# Side-chain changes in a minibinder against a DUF1659 protein

The binder covered a largely hydrophobic surface where a helix lies beside strands and a loop in a DUF1659 domain-containing protein from Desulfitobacteriaceae. All structures and binding effects here were computed, not measured.

Target sequence: MAVTEITLDSILSTKYQTGTTPAGGPVTRKRSLNYVKPTATSQDIYDVAAALSSLSQYPLLNVLLSKNWELIDE

Starting minibinder, 87 residues: SLIAKIIFSFKLIAKIMPKEVAKAVLRMRARLRRALKERRAISLKELFKEEMRKLSKEDAKFLAVYHSFIQSIRPSQNILSPNDNNQ

Here is the predicted structure of the unmutated complex.
């Protein structure tokens, strides 16, 4: 039996700069969307993040895509 | 305008969501587009509530998270008017 992968749902996360610390570093806020199709392309993910950030007054710092797999011994 | 930006975002997010959630998002998008065309105000909060009732518990969680995401970016209760006052 060989180890196989079961592809799980992905997570889209966006990070925004919402302010500045007294020391001058960024204050950030991270928002995550679960249940993203594992077959979604990085371009589709980025396009979603950009569209959502256009609703915001805050600059978008990062777009993160988390892919997940379950490993099983069959 | 804000409503147009939301309509566009719904088109894109439906492409990355599971089937039943995507269907719900596209139904909301169609209602938003119709309200925009007819120059009617529409409640985003009520729209999300109506669609969440149609979904399984797990799928409804995603819509709740997505609605909260929009609200955290643009805090409003009845914001979707054809007038563009979000500049």
């Amino acid at each position: 039996m060989a180890v196989t992968e079961i592809t799980l749902d992905s997570i889209l996360s966006t990070k925004y700069q919402t302010g500045t610390t007294p020391a001058g570093g960024p204050v950030t806020r991270k928002r995550s969307l679960n249940y993203v199709k594992p077959t979604a392309t990085s371009q589709d993910i980025y396009d979603v993040a950009a569209a959502l950030s256009s609703l915001s007054q805050y600059p978008l710092l990062n777009v993160l895509l988390s892919k997940n797999w379950e490993l099983i011994d069959e | 305008s804000l409503i147009a930006k939301i309509i566009f975002s719904f088109k894109l997010i439906a492409k990355i969501m599971p089937k039943e959630v995507a269907k719900a998002v596209l139904r909301m998008r169609a209602r938003l587009r119709r309200a925009l065309k007819e120059r009617r105000a529409i409640s985003l909060k009520e729209l999300f509530k109506e669609e969440m009732r149609k979904l399984s518990k797990e799928d409804a969680k995603f819509l709740a998270v997505y609605h909260s995401f929009i609200q955290s970016i643009r805090p409003s209760q009845n914001i979707l008017s054809p007038n563009d006052n979000n500049q």

Binder helix 1 ran along the target's helix, over Val48, Ala51 and Leu55, while binder helix 4 covered the target's Arg31, Leu33, Asn34 and Tyr35. Each round altered the reference, meaning the best binder so far, initially the starting design.

## Round 1: Ile16 to Met, Ile73 to Val

Binder Ile16 sat in a pocket of target Val36, Ala40, Asp44, Ile45 and Val48, with a main-chain hydrogen bond to target Lys37. Binder Ile73 touched target Leu55 and Ser56. Relative to the reference, the pair made a poorer predicted binder.

Met16 kept the pocket contacts, Val73 traded target Ser56 for Tyr16, and neighbouring contacts rearranged. Either the flexible methionine or the shorter valine may have fitted less snugly.

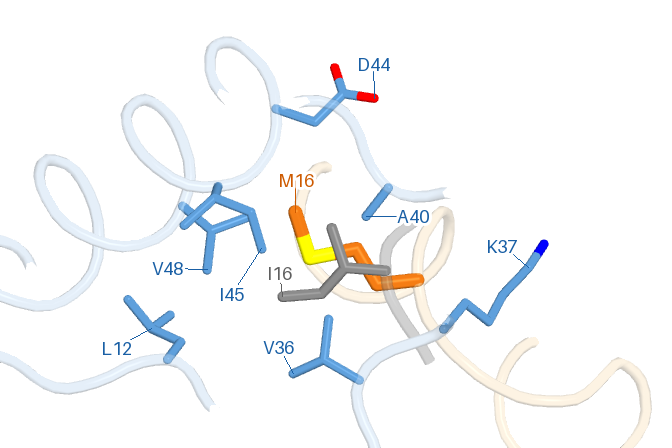
Binder Ile16 (gray) to Met (orange), with target residues in blue, including Val36, Ile45 and Val48. Dashes in these pictures mark polar contacts in a single prediction; some don't hold up in repeat predictions, and the text doesn't count them.

## Round 2: Ser9 to Thr, Ile16 to Lys

Binder Ser9 grazed target Ala51 and Leu52, and Ile16 filled the pocket. What followed was a large impairment of predicted binding.

The binder could not be placed reliably. Burying lysine's charge was the likelier cause, though it was not tested alone.

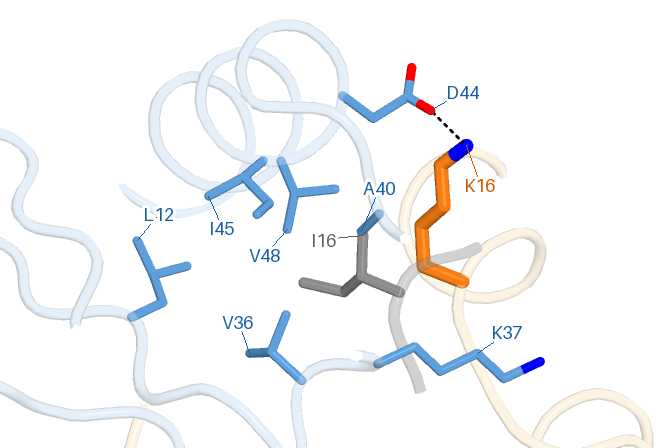
Ile16 to Lys, with target Val36, Asp44 and Val48.

## Round 3: Arg74 to Ile

Arg74, in the binder loop after helix 4, only brushed target Leu55. The computed effect on binding was neutral.

Ile74 found no lasting contact, so its hydrophobic surface apparently went unused.

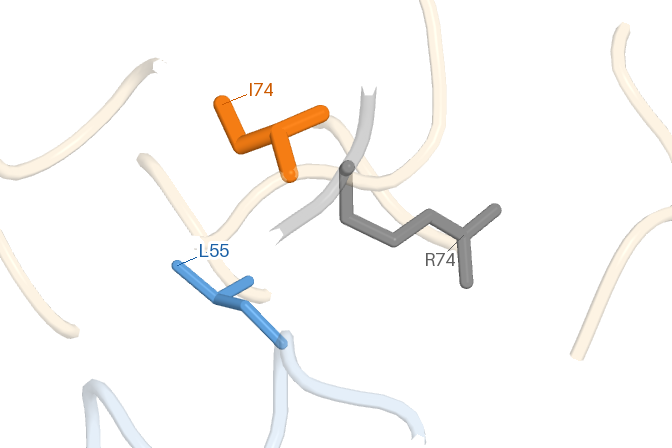
Arg74 to Ile, with target Leu55.

## Round 4: Ser72 to Asn

Ser72, on binder helix 4, hydrogen-bonded to target Arg31. With asparagine, the binder was predicted to hold about as tightly.

Asn72 rested against Arg31 without that bond, suggesting it was worth little.

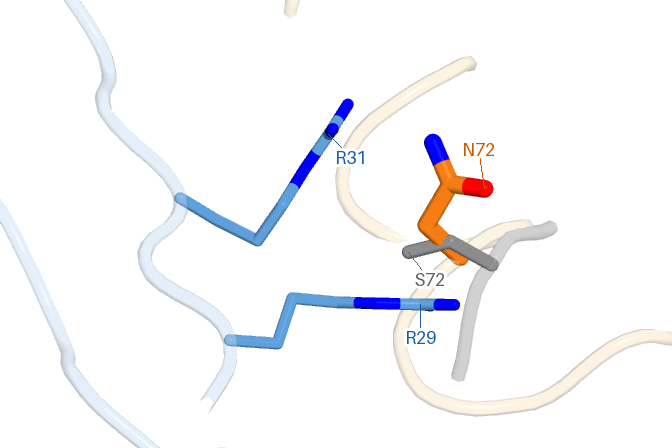
Ser72 to Asn, with target Arg29 and Arg31.

## Round 5: Met17 to Gln, Lys61 to Phe

Binder Met17, just past helix 1, lay against target Tyr35 and Val36; Lys61, on helix 4, had no steady target partner. The result was a poorer predicted binder than the reference.

Gln17 exchanged that packing for a hydrogen bond to the Tyr35 backbone, Phe61 stayed unengaged, and binder Ile16 lost target Ile45. Reduced hydrophobic cover beside the pocket was a plausible cause.

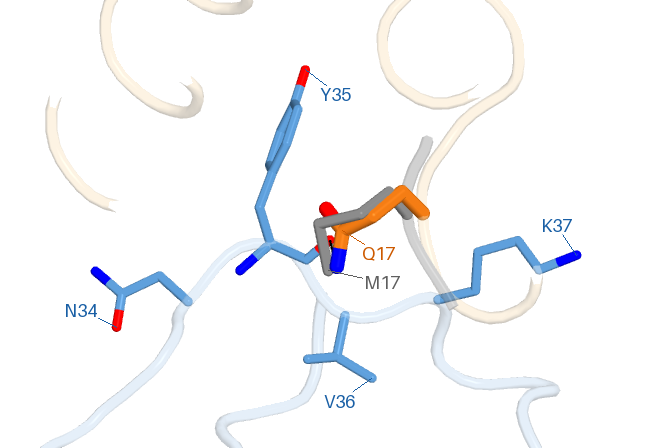
Met17 to Gln, with target Tyr35 and Val36.

## Round 6: Arg74 to Val

Valine replaced binder Arg74 at the fringe of target Leu55. Essentially no net effect on modelled binding followed.

Val74 did settle onto Leu55, but contacts lost at target Leu33, Tyr35 and Val36 may have offset any gain.

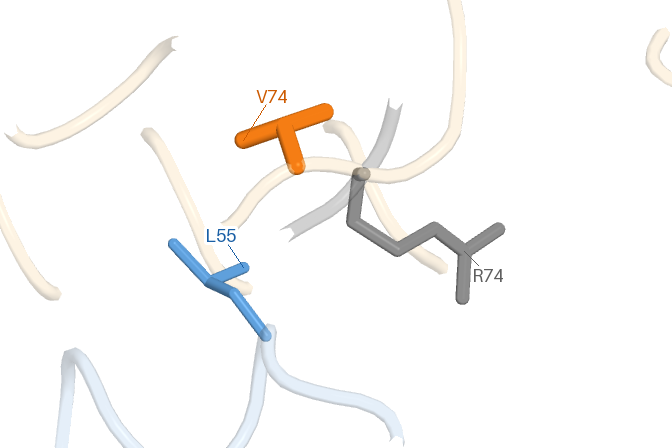
Arg74 to Val, with target Leu55.

## Round 7: Ile16 to Asp, Phe62 to Gly

Binder Ile16 occupied the pocket, and Phe62, on helix 4, covered target Leu33, Asn34 and Tyr35. The predicted effect was strongly unfavorable.

No dependable binding geometry emerged. Aspartate would bury a charge near target Asp44, while glycine would remove packing and could loosen the helix; either might have sufficed.

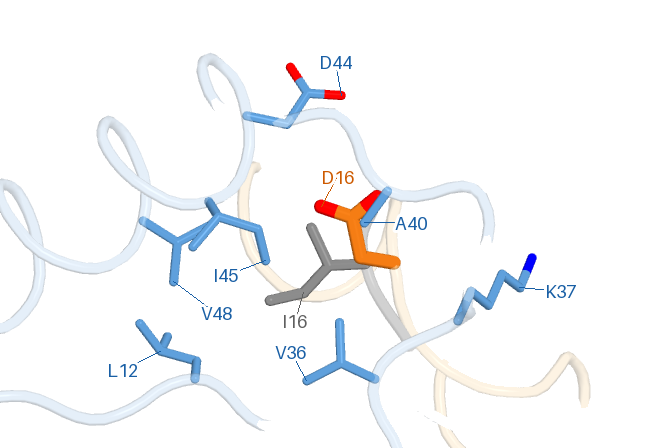
Ile16 to Asp, with target Val36, Asp44 and Val48.

## Round 8: Ser72 to Ile, Ile73 to Val

Binder Ser72 bonded to target Arg31, and Ile73 leaned on target Leu55 and Ser56. With both replaced, the binder was predicted to hold far less tightly.

The binder shifted: Ile72 took over the pocket and the main-chain bond to target Lys37, while Val73 skimmed target Tyr35, Val36 and Lys37. The new hydrophobic side chain may have encouraged a competing, poorer arrangement.

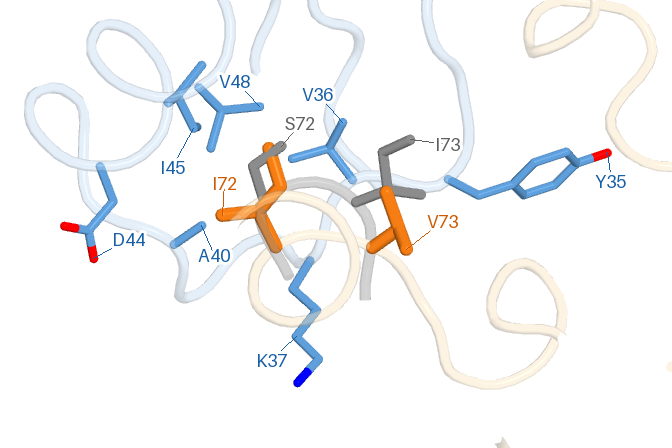
Ser72 to Ile and Ile73 to Val, with the old binder overlaid on the new pose near target Val36, Lys37 and Val48.

## Round 9: Lys15 to Asn

Lys15, on binder helix 1, formed a salt bridge with target Asp44 and a backbone hydrogen bond to target Lys37. Asparagine made a roughly equivalent binder in the prediction.

Asn15 kept the backbone bond but lost the salt bridge, which probably contributed little, as is common at protein surfaces.

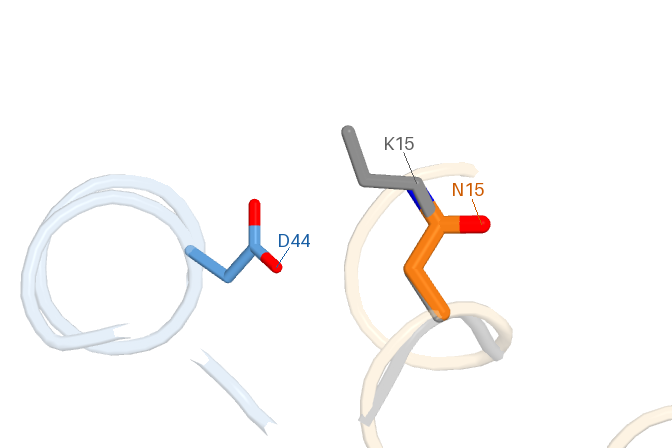
Lys15 to Asn, with target Asp44.

## Round 10: Arg74 to His, Asn83 to Asp

In the binder's tail, Arg74 grazed target Leu55 and Asn83 had no regular target contact. Computed binding was left about where it had been.

His74 also just grazed Leu55 and Asp83 remained free, so both positions seemed peripheral.

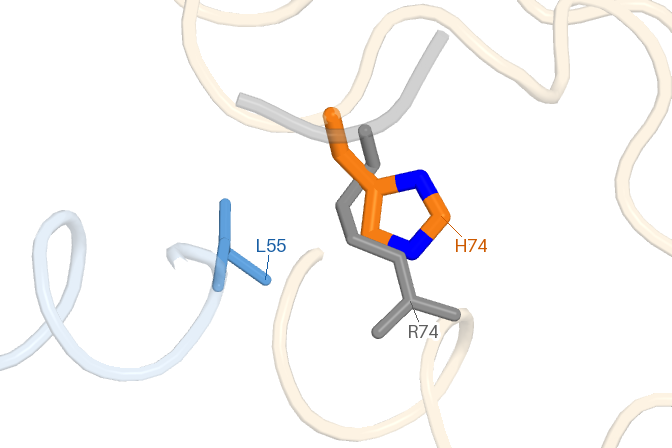
Arg74 to His, with target Leu55.

## Round 11: Lys57 to Glu

Lys57, on binder helix 4, made no persistent contact with the target. The charge reversal had a negligible predicted effect.

Glu57 made none either, and presumably lay too far away for its charge to matter.

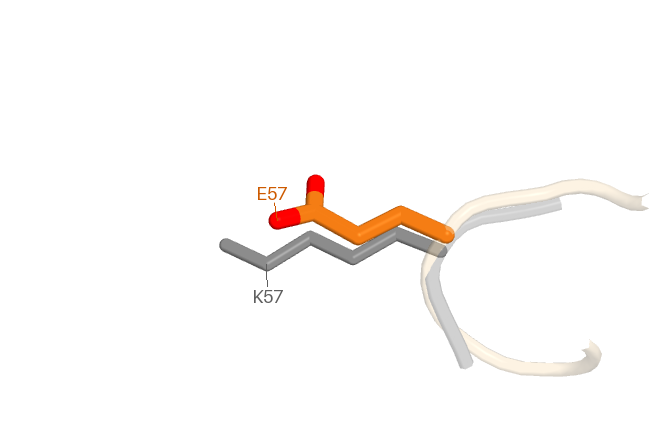
Lys57 to Glu, with the old binder overlaid on the new pose and no target residue near enough to draw.

## Round 12: Leu12 to Phe, Ile16 to Phe

Binder Leu12 rested on target Asp47 and Val48, a helical turn from Ile16 in the pocket. With both phenylalanines, the binder was expected to hold much less tightly.

Its position on the target became uncertain. Neighbouring aromatic rings were probably too bulky to let helix 1 seat.

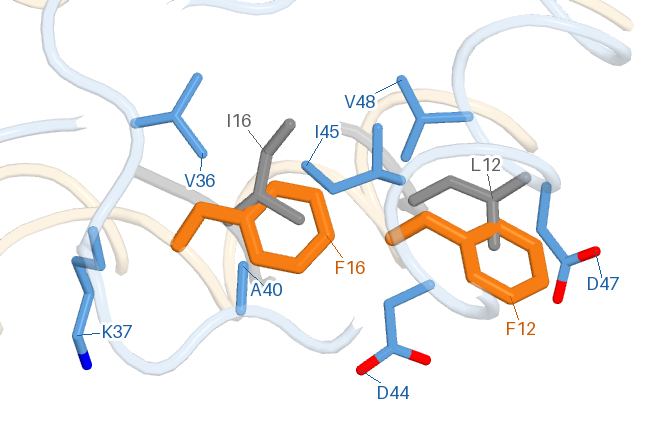
Leu12 to Phe and Ile16 to Phe, with target Val36, Asp47 and Val48.

## Round 13: Phe8 to Asp, Tyr66 to Ile

Binder Phe8, on helix 1, touched target Ala51, and Tyr66, on helix 4, touched target Leu52. The pair gave a predicted binder on a par with the reference.

Asp8 disengaged, and Ile66 met target Leu33 instead. Neither ring appeared essential, although opposing effects could have cancelled.

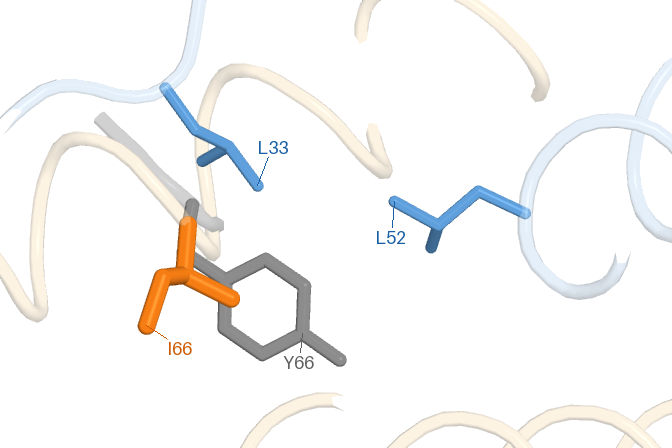
Tyr66 to Ile, with target Leu33 and Leu52.

## Round 14: Ile16 to Val, Glu58 to Arg

Binder Ile16 filled the pocket, while Glu58, on helix 4, hydrogen-bonded to target Tyr35. No appreciable difference in modelled binding followed.

Val16 preserved the pocket contacts and main-chain bond, and Arg58 only skimmed target Asp9 and Tyr35. Valine probably served because, like isoleucine, it is compact, nonpolar and beta-branched.

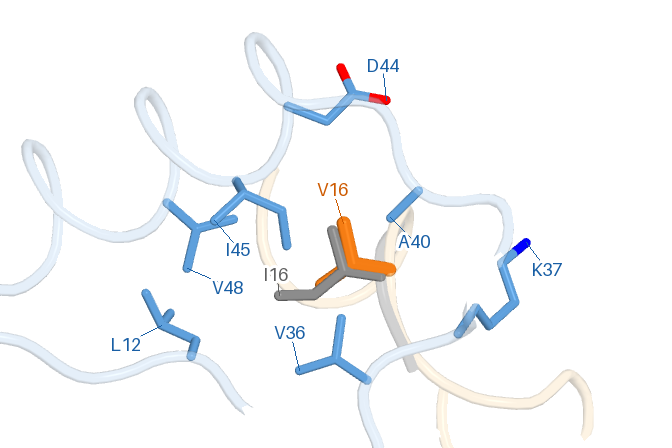
Ile16 to Val, with target Val36, Ile45 and Val48.

## Round 15: Arg40 to Lys, Glu58 to Lys

Binder Arg40 lay in a loop without steady target contact, and Glu58 bonded to target Tyr35. The computed effect was essentially nil.

Lys40 stayed uninvolved, while Lys58 lay against Tyr35 and formed a salt bridge with target Asp9. That bridge may merely have compensated for the lost hydrogen bond.

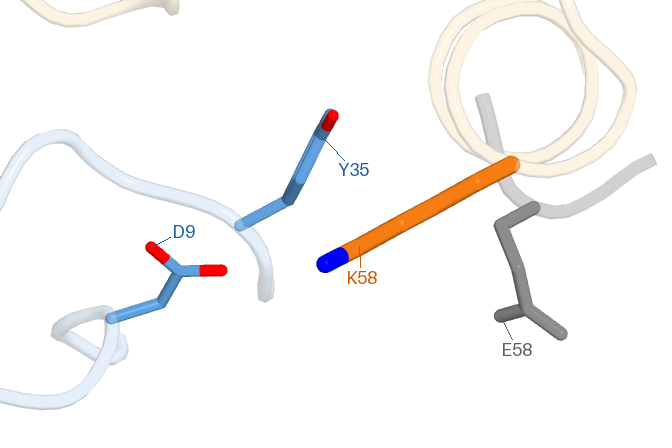
Glu58 to Lys, with target Asp9 and Tyr35.

## Round 16: Glu58 to Asp

This change shortened binder Glu58, the hydrogen-bond partner of target Tyr35. With aspartate, the binder was predicted to hold about as tightly.

Asp58 scarcely reached Tyr35, again suggesting that the bond was dispensable.

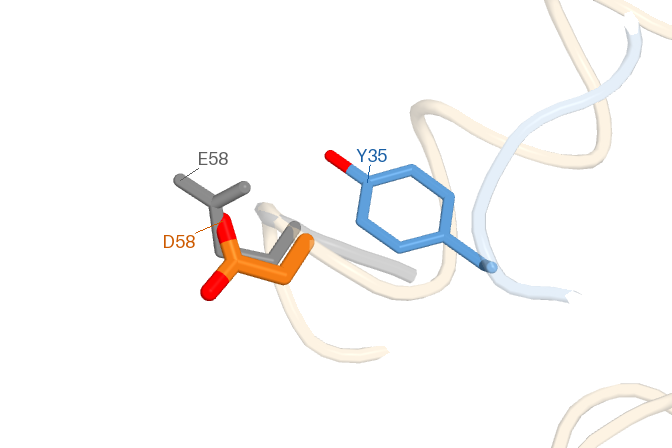
Glu58 to Asp, with target Tyr35.

## Round 17: Val65 to His, Tyr66 to Leu

On binder helix 4, Val65 lightly touched target Ser32 and Leu33, and Tyr66 contacted target Leu52. Together the changes made a better predicted binder, which became the reference.

His65 hydrogen-bonded to the backbone of target Ser32 and Asn34 and lay against Leu33 and Asn34; Leu66 also met Leu33. Histidine plausibly satisfied exposed backbone groups, which valine's side chain cannot do, but neither change was tested alone.

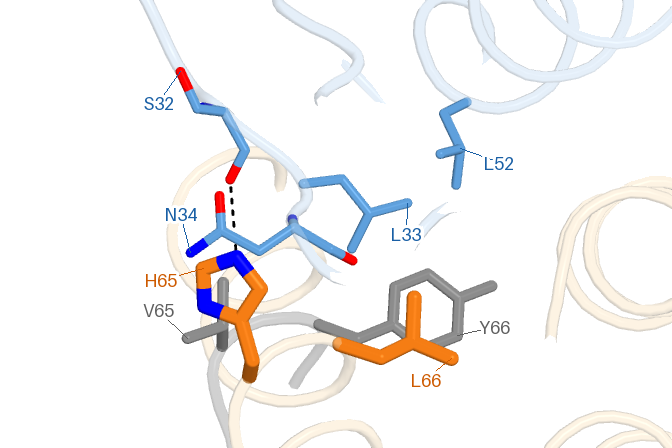
Val65 to His and Tyr66 to Leu, with target Ser32, Leu33, Asn34 and Leu52.

## Round 18: Phe62 to Lys

In the new reference, binder Phe62 still covered target Leu33, Asn34 and Tyr35. An enhancement of predicted binding followed, and lysine was carried forward with His65 and Leu66.

Lys62 touched only Tyr35. Binder Met17 gained target Leu33, and binder Ile73 exchanged target Leu55 for Leu52. A slimmer side chain may have let the interface settle, though the contacts did not clearly explain the gain.

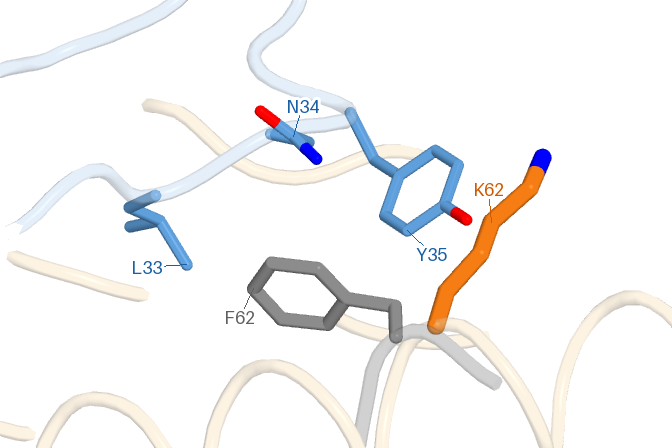
Phe62 to Lys, with target Leu33, Asn34 and Tyr35.

## Round 19: Ser9 to Leu, Asn78 to Asp

Binder Ser9 now rested on target Leu52, while Asn78, in the tail, had no stable target contact. The predicted effect was neutral, so the reference stood.

Leu9 added target Ala51 and Asp78 stayed unengaged. Binder Ile13 lost target Leu52, so packing was perhaps just redistributed.

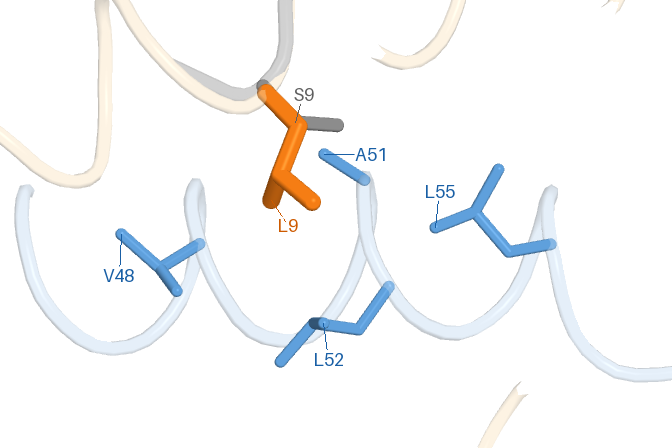
Ser9 to Leu, with target Val48, Ala51, Leu52 and Leu55.

## The design with Val65 to His, Tyr66 to Leu and Phe62 to Lys

The best design carried only these three changes, and its predicted binding ranked far above that of the start.

Final sequence: SLIAKIIFSFKLIAKIMPKEVAKAVLRMRARLRRALKERRAISLKELFKEEMRKLSKEDAKKLAHLHSFIQSIRPSQNILSPNDNNQ

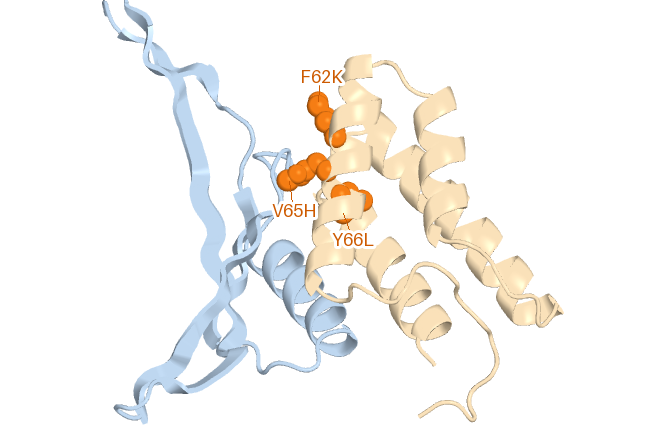
The whole final complex, with the target pale blue, the binder pale orange and side chains differing from the start as orange spheres.

## What this target wants from a binder

The predictions favored a compact, branched hydrophobic residue, isoleucine or valine, at binder position 16, with its backbone bonded to target Lys37. Around it, binder Leu12 and Ile13 covered target Val48, and Met17 covered target Leu33 and Tyr35. Further along, binder Ile6, Phe69 and Ile73 supplied nonpolar packing around target Leu52 and Leu55.

On helix 4, they favored histidine at 65 bonding to the target backbone at Asn34, paired with leucine at 66 against target Leu33. In that setting, lysine was preferred to phenylalanine at 62. Binder positions 15, 57, 58 and 74 tolerated every replacement tried, and making or breaking peripheral salt bridges mattered little.

The predictions disfavored variants with a charge at 16, aromatic bulk at 12 and 16, or isoleucine at 72 with valine at 73. Less severely, they disfavored those carrying methionine at 16 or glutamine at 17. All of these came from paired changes, so the blame on any single residue remains an inference.